Biochemist: How does a nanobody grip a surface where nonpolar helical patches lie among charged side chains? That is the problem posed by this bacterial HxlR family transcriptional regulator.

The target: MFDRNTGDPHAEPWRVPPHPCASWPDNGAGIRETLDRVGDKWSVLVIGILAAGPLRYGALRDQVPGISQRMLTLTLRHLERDGLLTRTVYPAVPPRVEYELTPLGEGLRETVYAFVQWATDHNDAIEEARRRYDAR

The starting nanobody: QVQLQESGGGLVQPGGSLRLSCAASGSVFKPLIMGWYRQVPGKERELVATILSDGDTNFADSARGRFTISRGNAKNTVYLQMNNLKPEDTAVYYCWSLILSGGFRSTWGQGTQVTVSS

Co-folded model of the target and the binder:
């Protein structure tokens, strides 16, 4: 009987390198969820708009073209759950609710900015590459 | 430094039309969102319309169906076509943009007056 994990005489001498996320806790699932925020159009826009400071729900909805109320609510809940923004309720009639980036959210904002800037700066080249590919 | 410059405001009779233009000038202009807000003295500035770089739009209820928003060919200009104007549309209209300029930044124009009266 042989042991395939260590000292296994039948182990292949060449191993496929582990996936880049294989050494992370939970096989990268937590990192994938964070990547979902960076790749999410609505999260990107909300993070960018909140860079100027706290805003009420209505102001956020007004500044994000095309977003439904359901999608904005979901987006804000995801960002709050991830610790990227705080939701503060002030006493009033009706209650005044504001959203603000946390220090963690400010840090992610810088990463998001760099990605969006790269995408914007290279959009013409990417579109040209797409045209060449599609013309085949 | 990016500067937004509005034009096209003025005096118009009820039921009339105006077309507002907003052009960016200065250093590199990389807008994600462009739009129009308006302000009546003594009130908070309120949304009129916004447009995303991919063409998605949003309108205040008061503007929906009467106003349209579009971007110019060079993508450094936004237009607001205002039809069937009402006295309630009287306000200073501000161009606004969320831009990429050393970070995410909100920038505002100086405003252009729109007056709707008989």
């Amino acid at each position: 009987m042989f042991d395939r994990n260590t000292g296994d005489p039948h182990a292949e001498p060449w191993r496929v390198p582990p996936h880049p996320c294989a050494s992370w806790p939970d096989n990268g699932a937590g990192i994938r969820e964070t990547l979902d925020r960076v790749g999410d159009k609505w999260s990107v826009l909300v993070i960018g708009i909140l860079a100027a400071g706290p805003l009420r729900y209505g102001a956020l909805r007004d500044q994000v073209p095309g977003i439904s109320q359901r999608m904005l609510t979901l987006t804000l809940r995801h960002l709050e759950r991830d610790g990227l923004l705080t939701r503060t309720v002030y006493p009033a009639v009706p209650p005044r609710v504001e959203y603000e980036l946390t220090p963690l959210g400010e840090g992610l904002r810088e990463t998001v900015y760099a990605f969006v800037q790269w995408a914007t700066d290279h959009n013409d080249a990417i579109e040209e590459a797409r045209r060449r590919y599609d013309a085949r | 430094q990016v500067q937004l410059q509005e034009s096209g405001g003025g005096l118009v009779q009820p039921g009339g039309s105006l077309r507002l233009s907003c052009a960016a000038s200065g250093s590199v202009f990389k807008p994600l969102i462009m739009g129009w807000y308006r302000q009546v003295p003594g009130k908070e500035r309120e949304l009129v319309a916004t447009i995303l770089s991919d063409g998605d739009t949003n309108f205040a209820d008061s503007a929906r169906g009467r106003f349209t928003i579009s971007r110019g060919n060079a993508k450094n200009t936004v237009y607001l076509q205002m039809n069937n104007l009402k006295p309630e549309d009287t306000a200073v209209y501000y161009c606004w943009s969320l831009i990429l300029s050393g970070g995410f930044r909100s920038t505002w124009g100086q405003g252009t007056q729109v007056t709707v009266s008989s």

Structural biologist: It has to bury nonpolar surface without stranding charges. All structures and binding effects here come from calculation, not experiment. Numbering is sequential along each chain. Each variant is compared with the best design so far, the reference.

Biochemist: What do Leu52Phe and Asn58Tyr do together in the nanobody's CDR2?

Structural biologist: The predicted effect is strongly negative. In the reference, Leu52 lies against the target's Lys41, Leu45 and Pro65, and Asn58 also meets Pro65. The variant has no reliable pose; two rings may crowd this area.

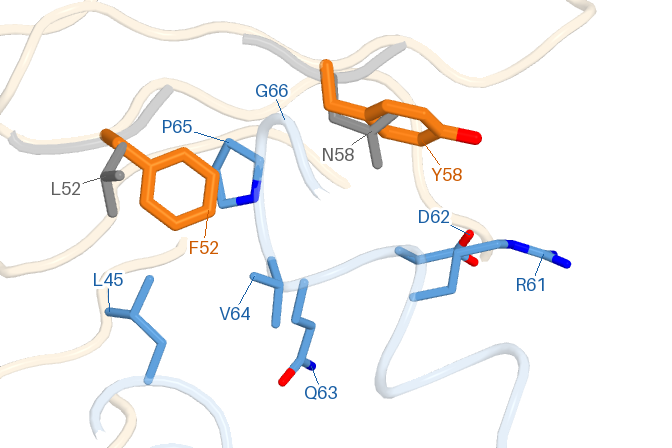
Leu52Phe and Asn58Tyr, laid onto the earlier pose near target Leu45 and Pro65, with old side chains gray, new ones orange and target residues blue. The close-ups each come from a single predicted structure, whose polar contacts are dashed; the text counts only contacts that most of the models share.

Biochemist: And Asn58Ile alone?

Structural biologist: It is a far poorer predicted binder. No dependable pose emerges, so perhaps the target loop around Pro65 suits a small polar amide better than a branched hydrocarbon.

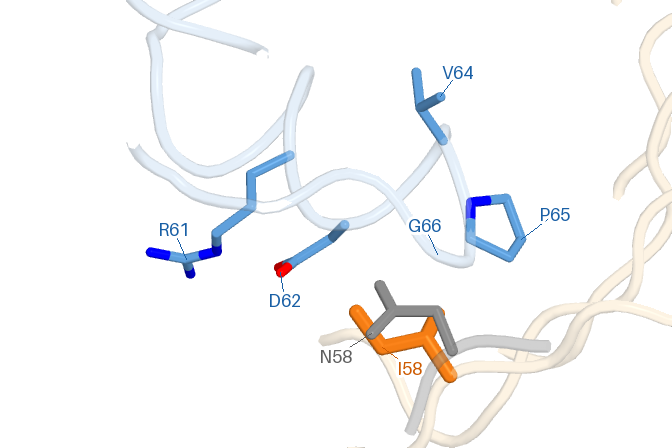
Asn58Ile beside target Arg61, Asp62 and Pro65.

Biochemist: What about Lys30Arg in CDR1 with Ser53Asn in CDR2?

Structural biologist: Predicted affinity decreases. Arginine keeps lysine's salt bridge to target Asp121, and neither residue at 53 makes lasting contact, so the contacts leave this unexplained.

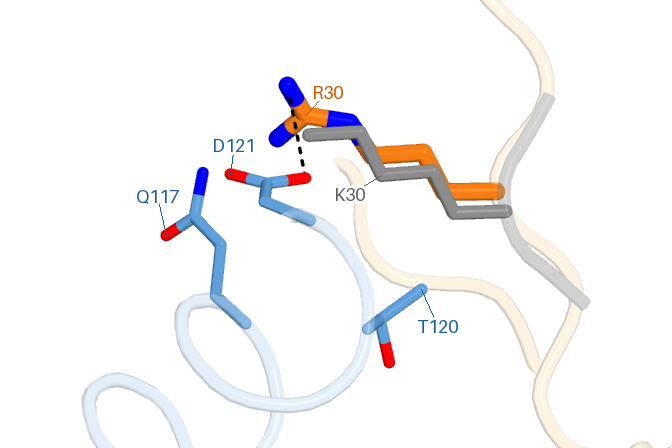
Lys30Arg near target Gln117, Thr120 and Asp121.

Biochemist: In CDR3, how do Leu100Phe and Phe104Tyr fare?

Structural biologist: The pair is predicted to impair binding severely. Leu100 originally rests on the target's Tyr113, Val116 and Thr120, and Phe104 on its Gly48, Arg109, Val112 and Tyr113. The variant cannot be placed with confidence. Either extra bulk or a buried hydroxyl could be responsible.

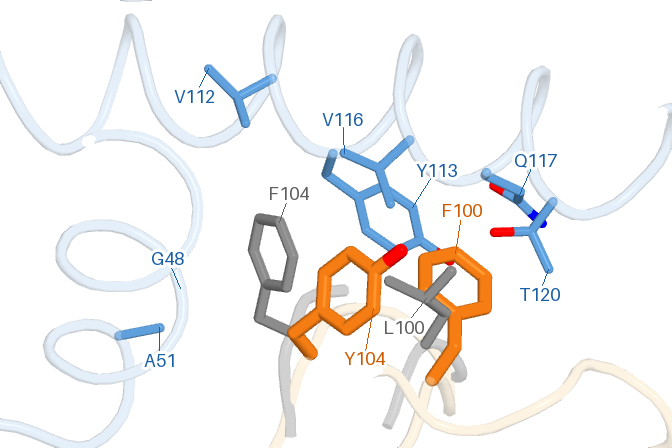
Leu100Phe and Phe104Tyr, laid onto the earlier pose near target Gly48, Tyr113 and Val116.

Biochemist: Suppose Leu52Ser is combined with Ser106Pro in CDR3?

Structural biologist: Predicted affinity increases greatly, and this becomes the reference. Ser52 keeps only the target's Pro65, while Pro106 settles against target Ile49 and Ala52, where serine merely grazed Ala52. Nanobody Phe29, Leu32 and Asp56 gain contacts, although Lys30 and Asp56 lose their salt bridges and Leu98 leaves target Ile49. Proline may stiffen the loop while covering nonpolar surface, but either replacement could drive the gain.

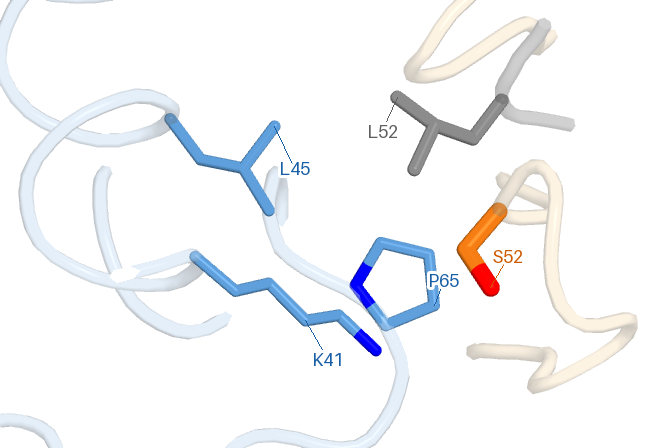
Leu52Ser beside target Lys41, Leu45 and Pro65.

Biochemist: From there, what about Ser52Arg with Arg105Phe in CDR3?

Structural biologist: This is expected to be a much weaker binder. Ser52 touches target Pro65, and Arg105 leans on target Ala51 and pairs with Glu106, despite the like charge of nearby Arg109. The variant yields no trustworthy pose. Losing that salt bridge or lengthening residue 52 might explain it.

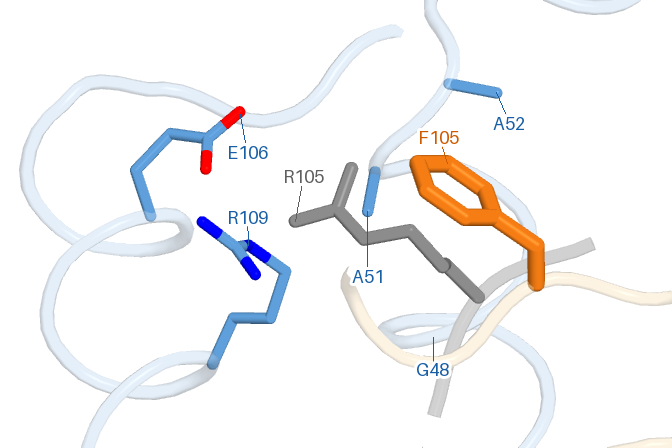
Arg105Phe near target Ala51, Glu106 and Arg109.

Biochemist: And Thr50Gln in CDR2?

Structural biologist: The predicted effect is negative. Glutamine retains threonine's contact with target Pro65 and its hydrogen bond to the Asp62 backbone, then adds packing and a backbone hydrogen bond at Gln63. Those additions may not repay the cost of immobilizing and desolvating a longer polar side chain.

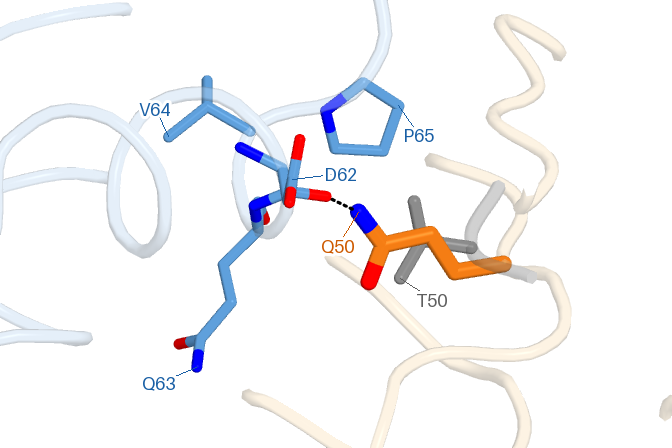
Thr50Gln beside target Asp62, Gln63 and Pro65.

Biochemist: What happens with Pro31Val in CDR1?

Structural biologist: It is predicted to improve binding and joins the reference. Neither residue consistently touches the target, and nanobody Ile33 loses contact with target Ile49. The contacts offer no explanation, though removing proline might let the loop relax.

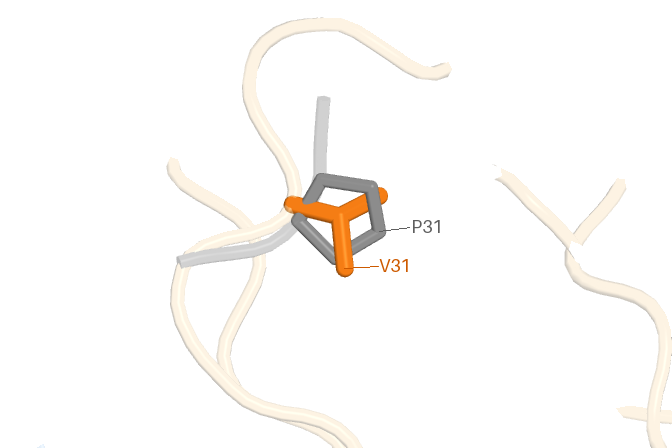
Pro31Val, with no target residue close enough to draw.

Biochemist: How about Phe104Ser?

Structural biologist: Predicted affinity decreases sharply. The ring spans the target's Val44, Gly48, Arg109, Val112 and Tyr113. Serine keeps only the Tyr113 contact and the backbone hydrogen bond to Arg109, while nanobody Phe29 and Leu98 also lose contacts. The ring probably fills a hollow over Gly48, which has no side chain.

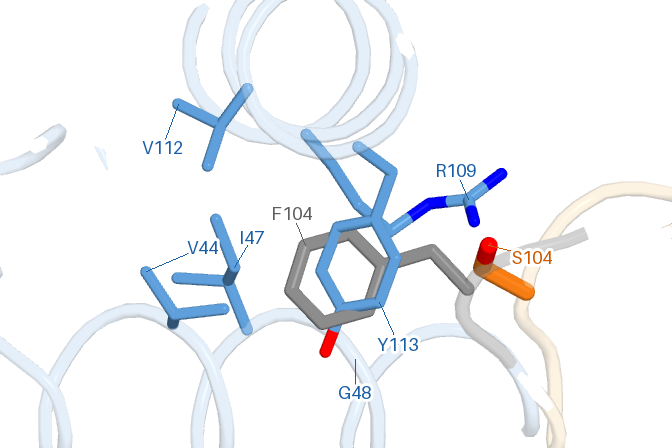
Phe104Ser among target Val44, Gly48, Arg109 and Tyr113.

Biochemist: What of Ile33Leu in CDR1 with Thr50Ile?

Structural biologist: That is a better predicted binder, and both replacements enter the reference. Residue 33 keeps the target's Leu45 and Pro65 and now reaches Ile49. Residue 50 keeps Pro65 and adds Gln63, which nanobody Trp96 relinquishes. A closer nonpolar fit around Pro65 is plausible, though the two contributions cannot be separated.

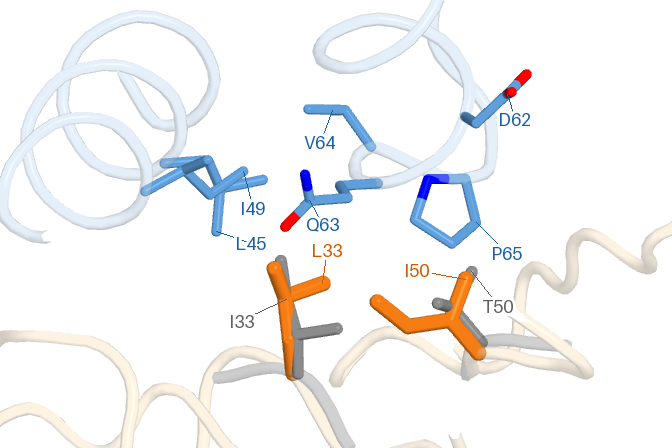
Ile33Leu and Thr50Ile near target Leu45, Ile49, Gln63 and Pro65.

Biochemist: And Ile50Phe with Gly103Thr in CDR3?

Structural biologist: The predicted effect is heavily negative. Residue 50 still meets target Gln63 and Pro65, and the backbone at 103 still bonds to Arg109. Nanobody Trp96 regains Gln63, but Phe104 loses target Ile47. These small shifts explain little; the ring may be too big, or the loop may need glycine's flexibility.

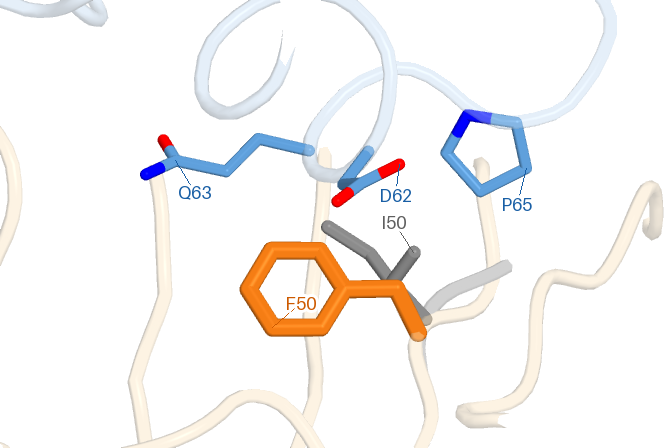
Ile50Phe beside target Asp62, Gln63 and Pro65.

Biochemist: How does Leu32Ile in CDR1 fare alongside Arg105Pro?

Structural biologist: Together they are predicted to impair binding greatly. Residue 32 stays against target Leu45. Pro105 touches target Ala51 and Ala52 but cannot donate arginine's hydrogen bond to the Ala51 backbone, and Phe104 again loses target Ile47. That missing bond may outweigh the relief of repulsion from Arg109, although Ile32 could contribute.

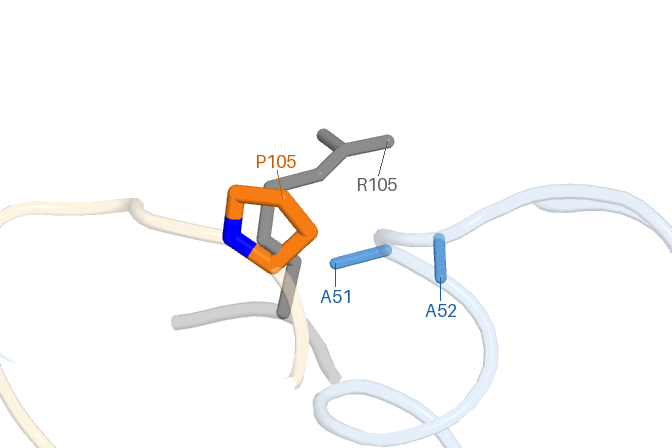
Arg105Pro near target Ala51 and Ala52, with the old binder laid onto the new pose.

Biochemist: What about Asp54Gly in CDR2 with Pro106Lys?

Structural biologist: This makes a much poorer predicted binder. Glycine forfeits the salt bridge to target Lys41. Lys106 keeps proline's contacts with target Ile49 and Ala52, adding hydrogen bonds to Gln63 and the Ile49 backbone. Elsewhere, nanobody Trp96, Leu100 and Gly102 gain contacts while Leu32, Ile50 and Asp56 lose some. The new bonds apparently cannot offset losing the charge pair, proline's rigidity, or both.

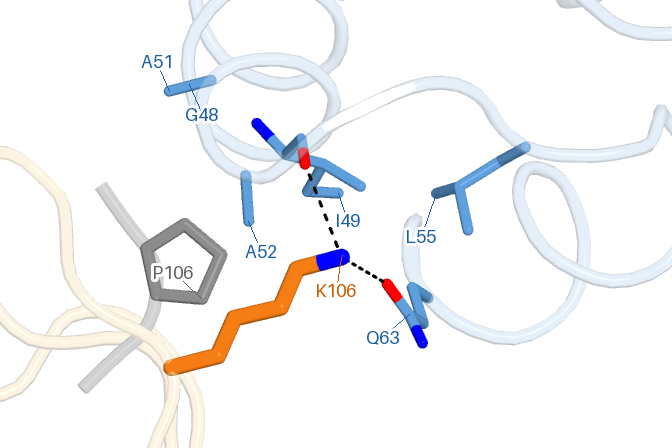
Pro106Lys near target Ile49, Ala52 and Gln63.

Biochemist: And Thr57Asp in CDR2 with Ser101Asp in CDR3?

Structural biologist: Predicted affinity is essentially unchanged, so the reference stays. Residue 57 only skims target Pro65 either way, and residue 101 brushes Tyr113 and Val116, now also Thr120. Nanobody Leu98 and Phe104 each shed a contact. Both new charges probably remain in water.

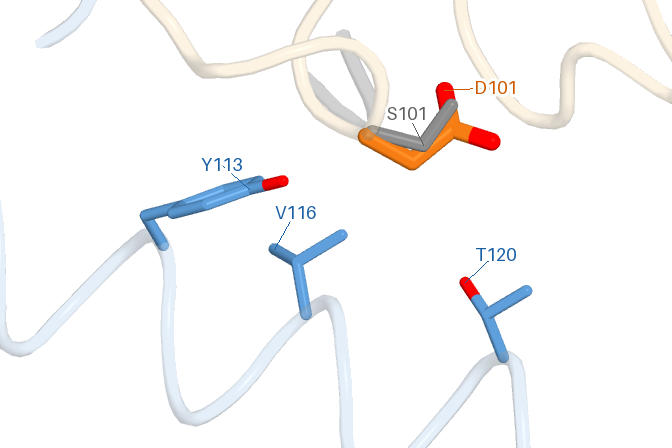
Ser101Asp near target Tyr113, Val116 and Thr120.

Biochemist: What does Thr57Trp do?

Structural biologist: The predicted effect is about neutral, and it is not kept. Even tryptophan only grazes target Pro65, as threonine does, suggesting that this side chain points away from the interface.

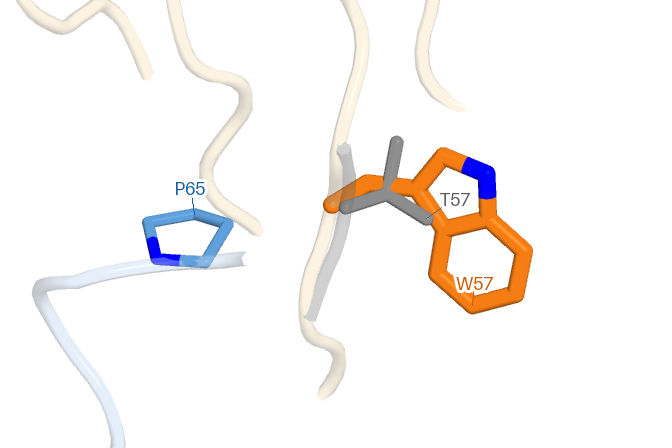
Thr57Trp near target Pro65.

Biochemist: How about Phe104Ile?

Structural biologist: A far weaker binder is expected. Isoleucine retains the target's Val44, Gly48 and Arg109 but misses Ile47, Val112 and Tyr113. Nanobody Gly103 loses its hydrogen bond to Arg109, and Pro106 shifts from target Ile49 and Ala52 to Ala51. Being nonpolar seems insufficient here without the ring's shape and reach.

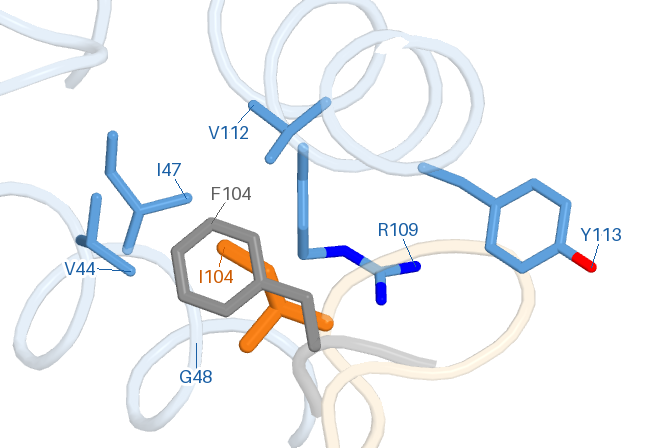
Phe104Ile among target Val44, Ile47, Arg109 and Tyr113.

Biochemist: And Ile51Tyr in CDR2 with Phe104Glu?

Structural biologist: Predicted affinity decreases steeply. Residue 51 hardly meets target Pro65 before or after. Glu104 forms a salt bridge with target Arg109 but abandons the ring's other partners, and nanobody Leu98 loses target Leu45. A charge pair probably cannot replace that buried surface, though Tyr51 may share the blame.

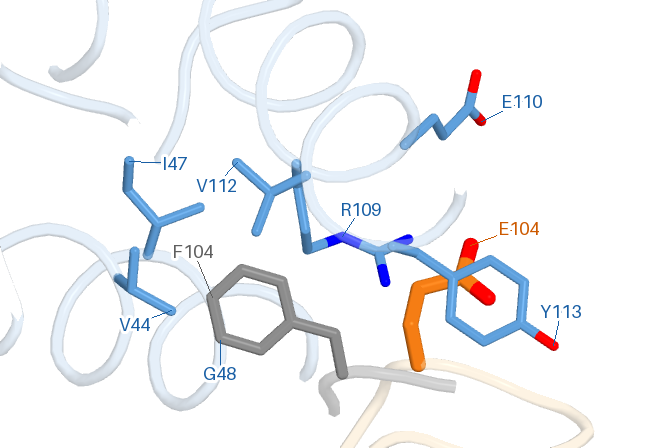
Phe104Glu among target Val44, Gly48, Arg109 and Tyr113.

Biochemist: Which design comes out best overall?

Structural biologist: The one carrying Pro31Val, Ile33Leu, Thr50Ile, Leu52Ser and Ser106Pro. It is a far better predicted binder than the start, with a confidently modelled interface.

Its sequence: QVQLQESGGGLVQPGGSLRLSCAASGSVFKVLLMGWYRQVPGKERELVAIISSDGDTNFADSARGRFTISRGNAKNTVYLQMNNLKPEDTAVYYCWSLILSGGFRPTWGQGTQVTVSS

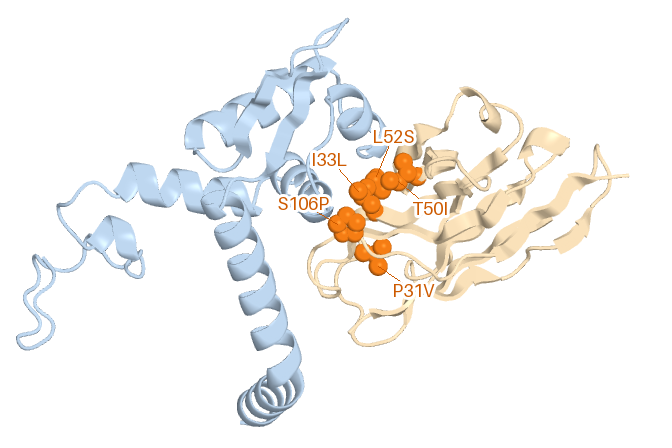
The final complex, with the target pale blue, the binder pale orange and side chains that differ from the start as orange spheres.

Biochemist: So what does this target want from a binder?

Structural biologist: The predictions most clearly favor phenylalanine at nanobody position 104, covering the target's Val44, Ile47, Gly48, Arg109, Val112 and Tyr113. Around it they favor medium aliphatic side chains: leucines at 32, 33 and 98 against target Leu45, Leu100 against Val116, and Ile50 against Pro65. Asn58 bonds to the target backbone at Arg61 and Asp62 and seems worth preserving.

Evidence from paired replacements, which is less certain, favors a small residue at 52, proline at 106, glycine at 103, Asp54 facing target Lys41, and Arg105 bonding to the target's Ala51 backbone. Away from the contacts, valine is preferred to proline at 31, while 57 and 101 appear tolerant.

The predictions argue against shrinking or charging 104, putting bulky side chains at 50, 52 or 58, and assuming that an extra hydrogen bond or salt bridge will make up for a poorer fit.